# Editing a minibinder against a Nocardioides PKD domain protein

The surface this binder covers is a patch of strands and loops, where exposed backbone and hydrophobic side chains lie among charged residues. It belongs to a PKD domain-containing protein from unclassified Nocardioides, and the sequence shown may be just one domain. The 80-residue minibinder meets it with two strands, a helix and nearby loops.

Target: MVLRALQRITLPKPAIVIQPPGGKTLVNFETIFHTDAKPFVRSVRLLGIRVDLEITPMSYTWTHGDGTTQTTSGPGVAFDASLPMTAYVSHEYVDAHVTVKPQVSTAYSARFRVRGGPWRDVSGTVTSEGSSVPLRVVEGKPTLVDGP

Starting binder: MSKKEAEKWLKFEAINSKGETEEIFVPVPKSYTESAIEGRMQKAEYKQLMSRKNLTKEERKKIKEEYEKEEKERKEKEKQ

Predicted starting complex, target first:
Amino acid sequence: MVLRALQRITLPKPAIVIQPPGGKTLVNFETIFHTDAKPFVRSVRLLGIRVDLEITPMSYTWTHGDGTTQTTSGPGVAFDASLPMTAYVSHEYVDAHVTVKPQVSTAYSARFRVRGGPWRDVSGTVTSEGSSVPLRVVEGKPTLVDGP
Amino acid sequence: MSKKEAEKWLKFEAINSKGETEEIFVPVPKSYTESAIEGRMQKAEYKQLMSRKNLTKEERKKIKEEYEKEEKERKEKEKQ
Repeated sequence: MVLRALQRITLPKPAIVIQPPGGKTLVNFETIFHTDAKPFVRSVRLLGIRVDLEITPMSYTWTHGDGTTQTTSGPGVAFDASLPMTAYVSHEYVDAHVTVKPQVSTAYSARFRVRGGPWRDVSGTVTSEGSSVPLRVVEGKPTLVDGP
Repeated sequence: MSKKEAEKWLKFEAINSKGETEEIFVPVPKSYTESAIEGRMQKAEYKQLMSRKNLTKEERKKIKEEYEKEEKERKEKEKQ
């Protein structure tokens, strides 16, 4: 019953963000991904009774576009020079001269309360699939520079 | 002011479908030493060379020997 209320809610589609920006990345080097997802509350009526739903991102499935996937508990982080590479959701592409279409999906869990009562857990999850984004994997010899 | 900004970048050039050169800049985390960056760049070049089709046995051996030499020299510099 409460799962049917969850199905009536339009879930946000996650937007995948890619570093480097600009639709290209280097083969055999880490590409960094992140998305933004936040908890939110929605209200619905079931049989005339108000039900509040707290919808919380729980996991993220990254489809890299090369036949591989990765599942994480967090949304990744934007590039920050102070962070170690272990802080990122990242992937290394191994075939150049292709266009891949990376995409992220968010799985949400829920809690509910009836007429402002105590929060209770909902069994199961619902998934929202983000749109894919084209990413060209290029080959090149990088050089180290002090700035663009 | 900003601790999030990179001090070093990797620049690489690619040729687009129109034949034009495009530059791509990849920021480098501050936790990477110059030696670690160099090692990453050398490994990427090695992988690109070894992925080519129709390599002869001699070409493959040369590519591997050059990579191993570079890696050994890099690691020796780290100890100094």

Every structure and outcome here is computed, and nothing has been measured. Each mutant is compared with the parent, the best design up to that point. All edits are in the binder.

## 1. Positions 5 and 12

Problem: What happens with Glu5 to Trp in the opening loop and Phe12 to Trp in the first strand?

Solution: The modelled interface deteriorates sharply. Trp12 keeps phenylalanine's contacts with target Leu26 and Pro142 and adds Phe29, Gly140 and Lys141, while position 5 still only grazes the target. The bigger ring may crowd its site, but neither edit is tested alone.

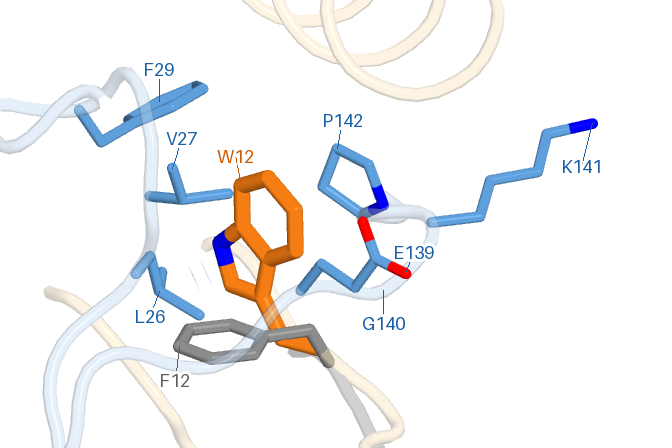
Phe12 to Trp near target Leu26, Phe29 and Pro142, with the old side chain gray, the new one orange and target residues blue. These views use one predicted model apiece and draw its polar contacts as dashes; the discussion ignores those that don't recur across predictions.

## 2. Position 27

Problem: How does Pro27 to Arg fare in the second strand?

Solution: Predicted binding is reduced. Arginine keeps target Phe79 but loses Gln19, and binder Lys4 and Ala6 lose their hold on the target's Phe79–Ala81 loop. Proline's compact, rigid ring probably fits here better than a long charged chain.

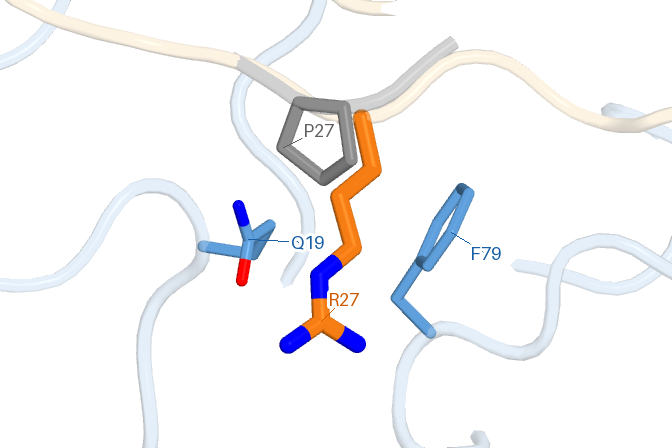
Pro27 to Arg beside target Gln19 and Phe79.

## 3. Position 4

Problem: What does Lys4 to Asn do in the opening loop?

Solution: Predicted binding is essentially unchanged, and the parent stays. Side-chain contact moves from target Asp80 to Ser82, while the backbone hydrogen bond to Ala81 survives. That bond may matter more than the lysine's charge.

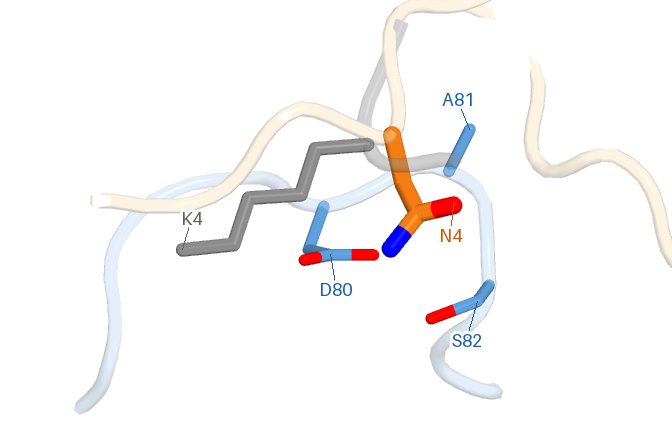
Lys4 to Asn beside target Asp80, Ala81 and Ser82.

## 4. Positions 7 and 22

Problem: What follows from Glu7 to Pro in the opening loop and Glu22 to Ser in the second strand?

Solution: The mutant is inferior by the score. Serine still touches target Lys24 but loses glutamate's salt bridges to Lys24 and Arg136. Position 7 remains peripheral, yet binder Lys4 and Ala6 disengage, so proline may be distorting the loop. Either edit could be responsible.

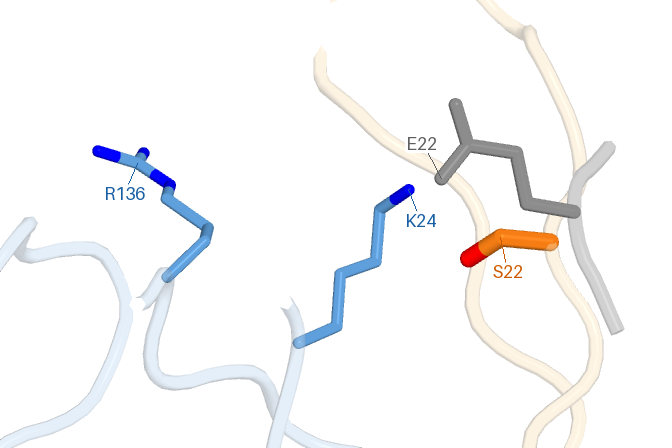
Glu22 to Ser beside target Lys24 and Arg136.

## 5. Positions 27 and 29

Problem: What about Pro27 to Leu in the second strand, with Pro29 to Leu in the following loop?

Solution: This is a far poorer predicted binder. In the parent, both prolines rest against target Phe79, with Gln19 and Met85 on either side. The mutant cannot be placed reliably, so its contacts are unknown. Lost backbone rigidity is one possible cause.

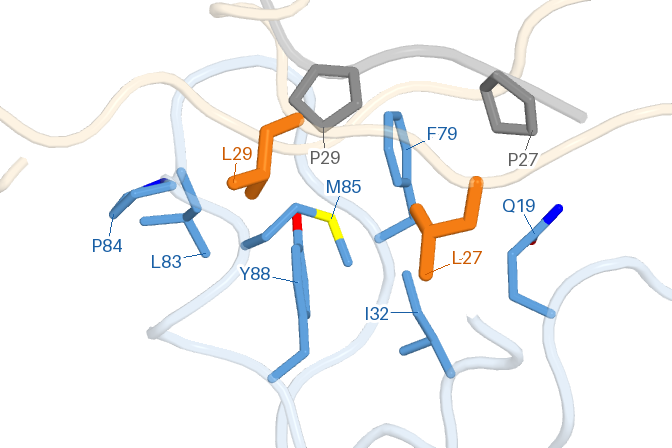
Pro27 to Leu and Pro29 to Leu, overlaid on the parent's pose near target Gln19, Phe79 and Met85.

## 6. Positions 14 and 25

Problem: How do Ala14 to Leu in the first strand and Phe25 to Tyr in the second compare with the parent?

Solution: The score hardly moves, so neither is kept. Position 14 still meets target Val138, and tyrosine lies against Val145 and Pro148 as phenylalanine does. The extra bulk and hydroxyl find no new partners.

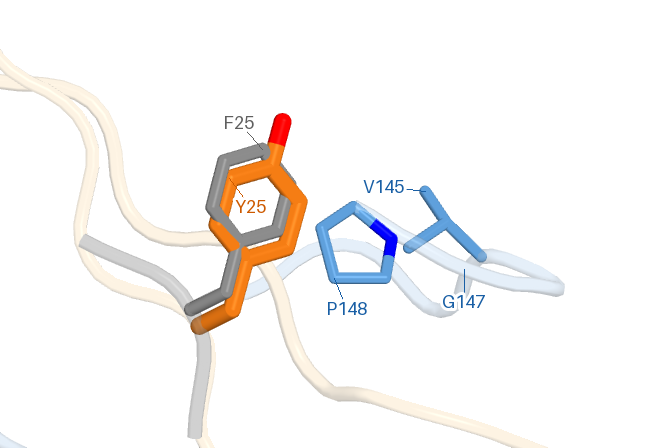
Phe25 to Tyr beside target Val145 and Pro148.

## 7. Positions 23 and 45

Problem: What comes of Glu23 to Thr in the second strand and Glu45 to Met in the helix?

Solution: The modelled interface improves, and this mutant becomes the parent. Methionine gives up a salt bridge to target Lys141 but lies against both that residue and Pro142, a plausible fit for a flexible nonpolar chain. Thr23 brushes target Lys24, which glutamate did not steadily reach. Elsewhere, binder Arg52 gains a salt bridge to target Glu139. The credit belongs to the pair.

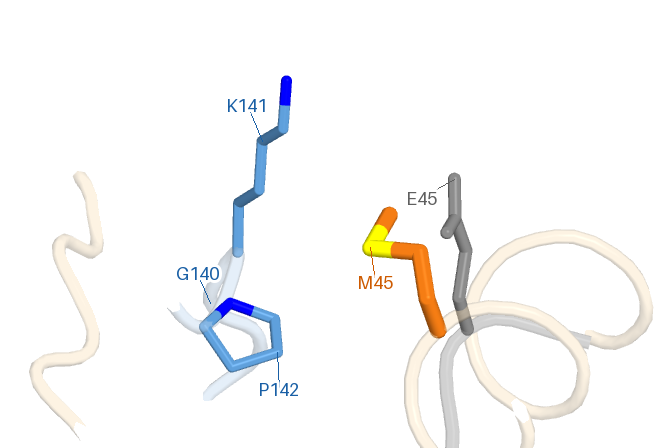
Glu45 to Met beside target Lys141 and Pro142.

## 8. Position 16

Problem: What is the effect of Asn16 to Ala in the first strand?

Solution: Predicted binding is reduced. Asparagine only skims target Arg136, and alanine has no stable partner. So small a contact change does not explain the result.

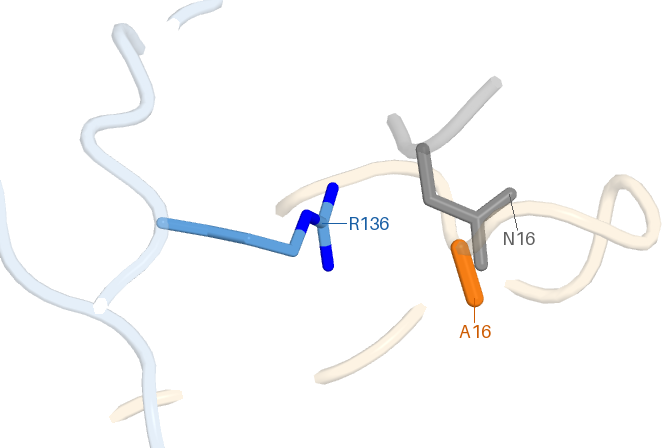
Asn16 to Ala near target Arg136.

## 9. Positions 7 and 25

Problem: What happens with Glu7 to Ala in the opening loop and Phe25 to Ile in the second strand?

Solution: The mutant is markedly inferior by the score. Isoleucine leaves target Val145 and Pro148, which both aromatic side chains covered. Ala7 gains a backbone hydrogen bond to target Gly147, but binder Lys4 and Ala6 let go. The missing ring may matter, though both edits are suspects.

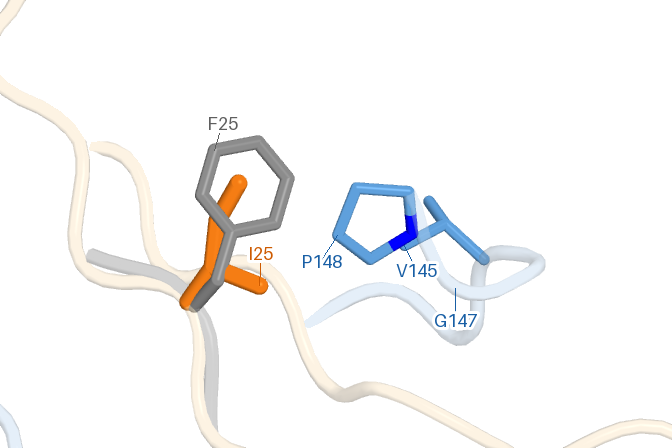
Phe25 to Ile beside target Val145 and Pro148.

## 10. Position 37

Problem: What does Ile37 to Met do in the helix?

Solution: The modelled interface holds about level, and isoleucine stays. Contact switches from target Leu144 to Phe29, apparently an even trade between hydrophobic partners.

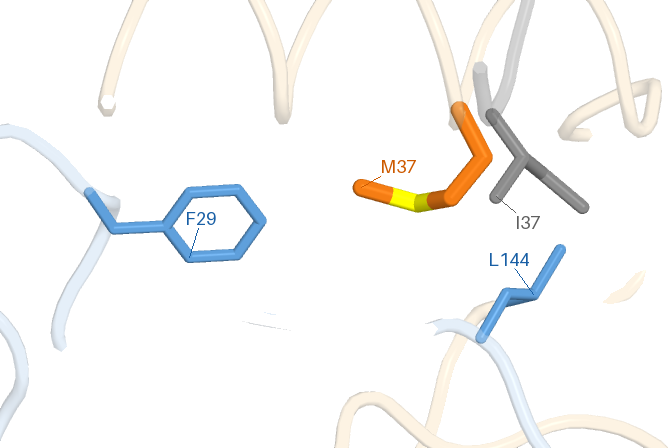
Ile37 to Met near target Phe29 and Leu144.

## 11. Positions 10 and 26

Problem: How do Leu10 to Lys in the first strand and Val26 to Pro in the second fare?

Solution: The result is a poorer predicted binder, in a shifted pose. Lysine abandons leucine's contacts with target Phe29 and Leu144, while proline meets Leu26 and Phe29 where valine made only slight contact. A charge suits this greasy patch poorly, and proline removes a strand's backbone hydrogen-bond donor, so either could contribute.

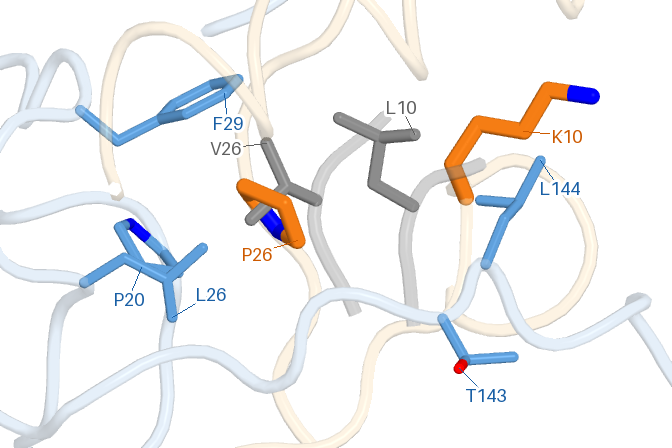
Val26 to Pro and Leu10 to Lys near target Leu26, Phe29 and Leu144.

## 12. Positions 4 and 13

Problem: What about Lys4 to Gln in the opening loop and Glu13 to Lys in the first strand?

Solution: Predicted binding is greatly reduced. The pose shifts, and Gln4 loses target Asp80 and Ala81. Position 13 moves from the fringe of target Glu139 and Gly140 to Val145, while binder Trp9 loses its backbone bond to Val145. The strand pairing seems to have slipped, though neither edit is isolated.

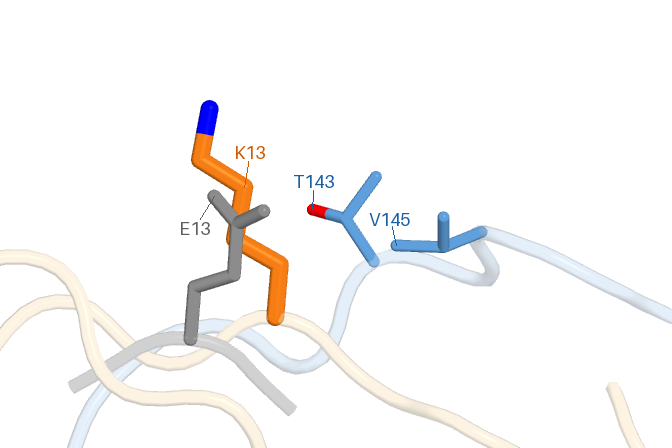
Glu13 to Lys near target Thr143 and Val145.

## 13. Position 6

Problem: What follows from Ala6 to Phe in the opening loop?

Solution: The modelled interface deteriorates. Alanine nestles against target Phe79, whereas phenylalanine finds no lasting contact, and binder Lys4 also comes away. There is probably too little room for a ring.

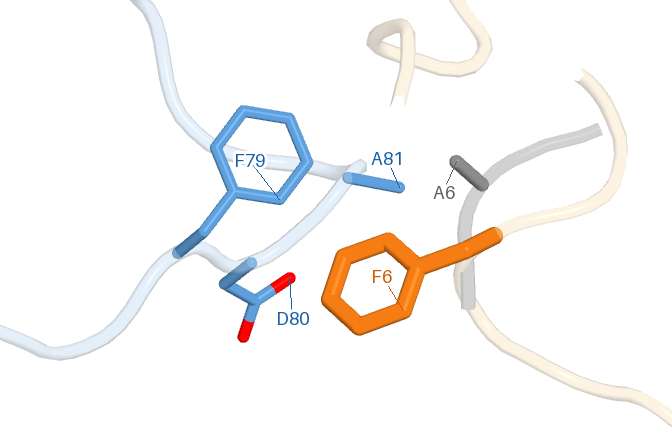
Ala6 to Phe beside target Phe79, Asp80 and Ala81.

## 14. Position 22

Problem: How does Glu22 to Tyr fare in the second strand?

Solution: Predicted binding is about the same, and the edit is dropped. Tyrosine keeps contact with target Lys24 without the salt bridge to Arg136. That bridge therefore looks replaceable, and its loss alone may not explain mutant 4.

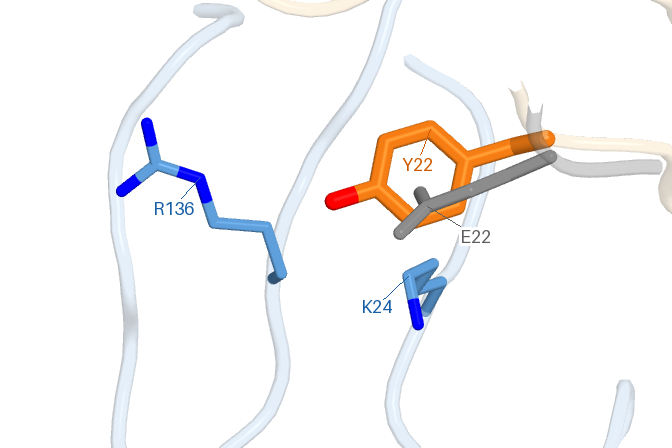
Glu22 to Tyr beside target Lys24 and Arg136.

## 15. Position 40

Problem: What does Arg40 to Trp do in the helix?

Solution: The mutant is far superior by the score and becomes the parent. Tryptophan keeps contact with target Phe29 while giving up arginine's salt bridge to Glu30 and hydrogen bond to the Asn28 backbone. Binder Ala44 also reaches target Phe29 as Leu10 leaves it, and binder Glu13 gains a backbone bond to target Lys141. Covering Phe29 with a broad aromatic ring seems worth more than the polar links.

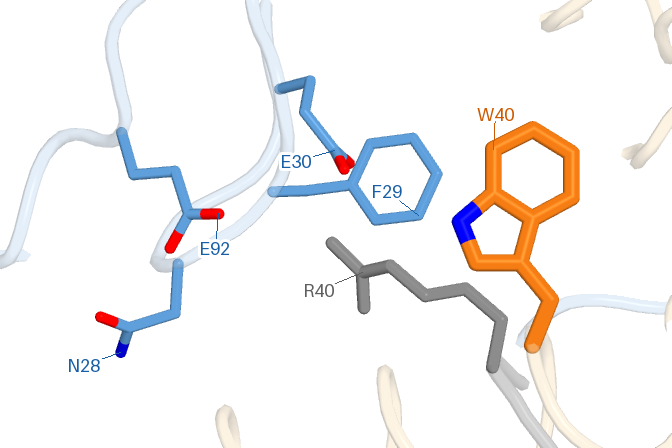
Arg40 to Trp near target Asn28, Phe29 and Glu30.

## 16. Position 8

Problem: What happens with Lys8 to Phe in the opening loop?

Solution: This is a poorer predicted binder. Phenylalanine keeps target Leu144 and adds Asp146, so lost contact is not the explanation. Lysine may simply be the better neighbor for that acidic residue.

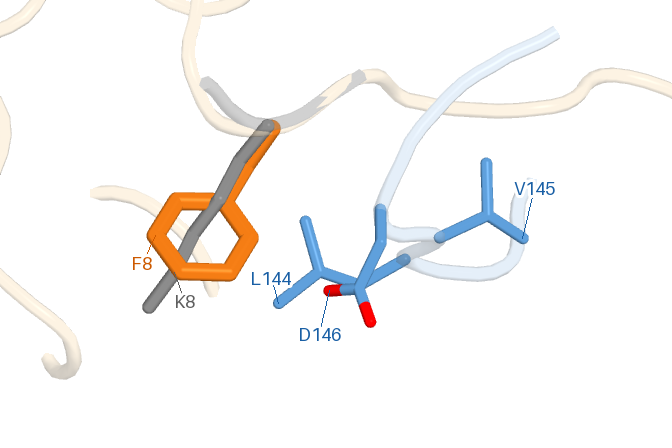
Lys8 to Phe beside target Leu144 and Asp146.

## What this target wants

The best design is mutant 15, carrying Glu23 to Thr, Arg40 to Trp and Glu45 to Met. It is a far better predicted binder than the start, with a confidently modelled interface.

Final binder: MSKKEAEKWLKFEAINSKGETETIFVPVPKSYTESAIEGWMQKAMYKQLMSRKNLTKEERKKIKEEYEKEEKERKEKEKQ

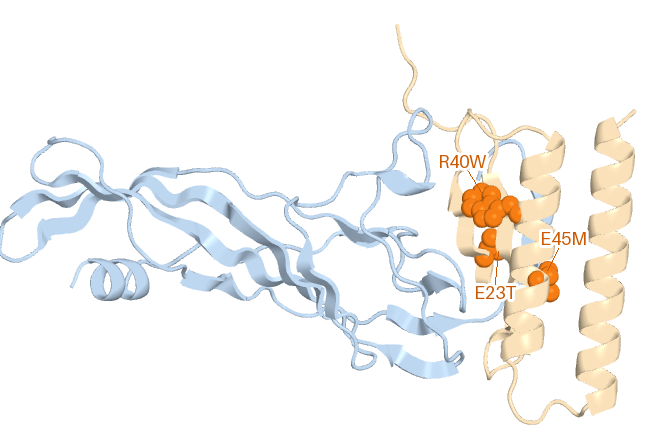
The final complex, with the target pale blue, the binder pale orange and side chains that differ from the start as orange spheres.

The predictions favor a first strand whose Trp9, Lys11 and Glu13 pair with the backbone of target Val145, Thr143 and Lys141. Around it they favor hydrophobic cover: above all Trp40 against target Phe29, along with Phe12 near target Leu26 and an aromatic residue at 25 over target Val145 and Pro148. Met45, adopted together with Thr23, lies against target Lys141 and Pro142.

At the target's Phe79–Met85 stretch, the models prefer a small residue at binder position 6, prolines at 27 and 29, and an intact backbone bond from position 4. They also favor keeping binder Lys8 and Asn16, and tolerate Tyr22 or Met37.

Edits to avoid, by these predictions, include a ring at 6 or 8, arginine at 27, and combinations that shift the strands or release the opening loop. Extra contacts alone do not reliably improve predicted binding, and a salt bridge can be worth trading for a well-placed nonpolar side chain.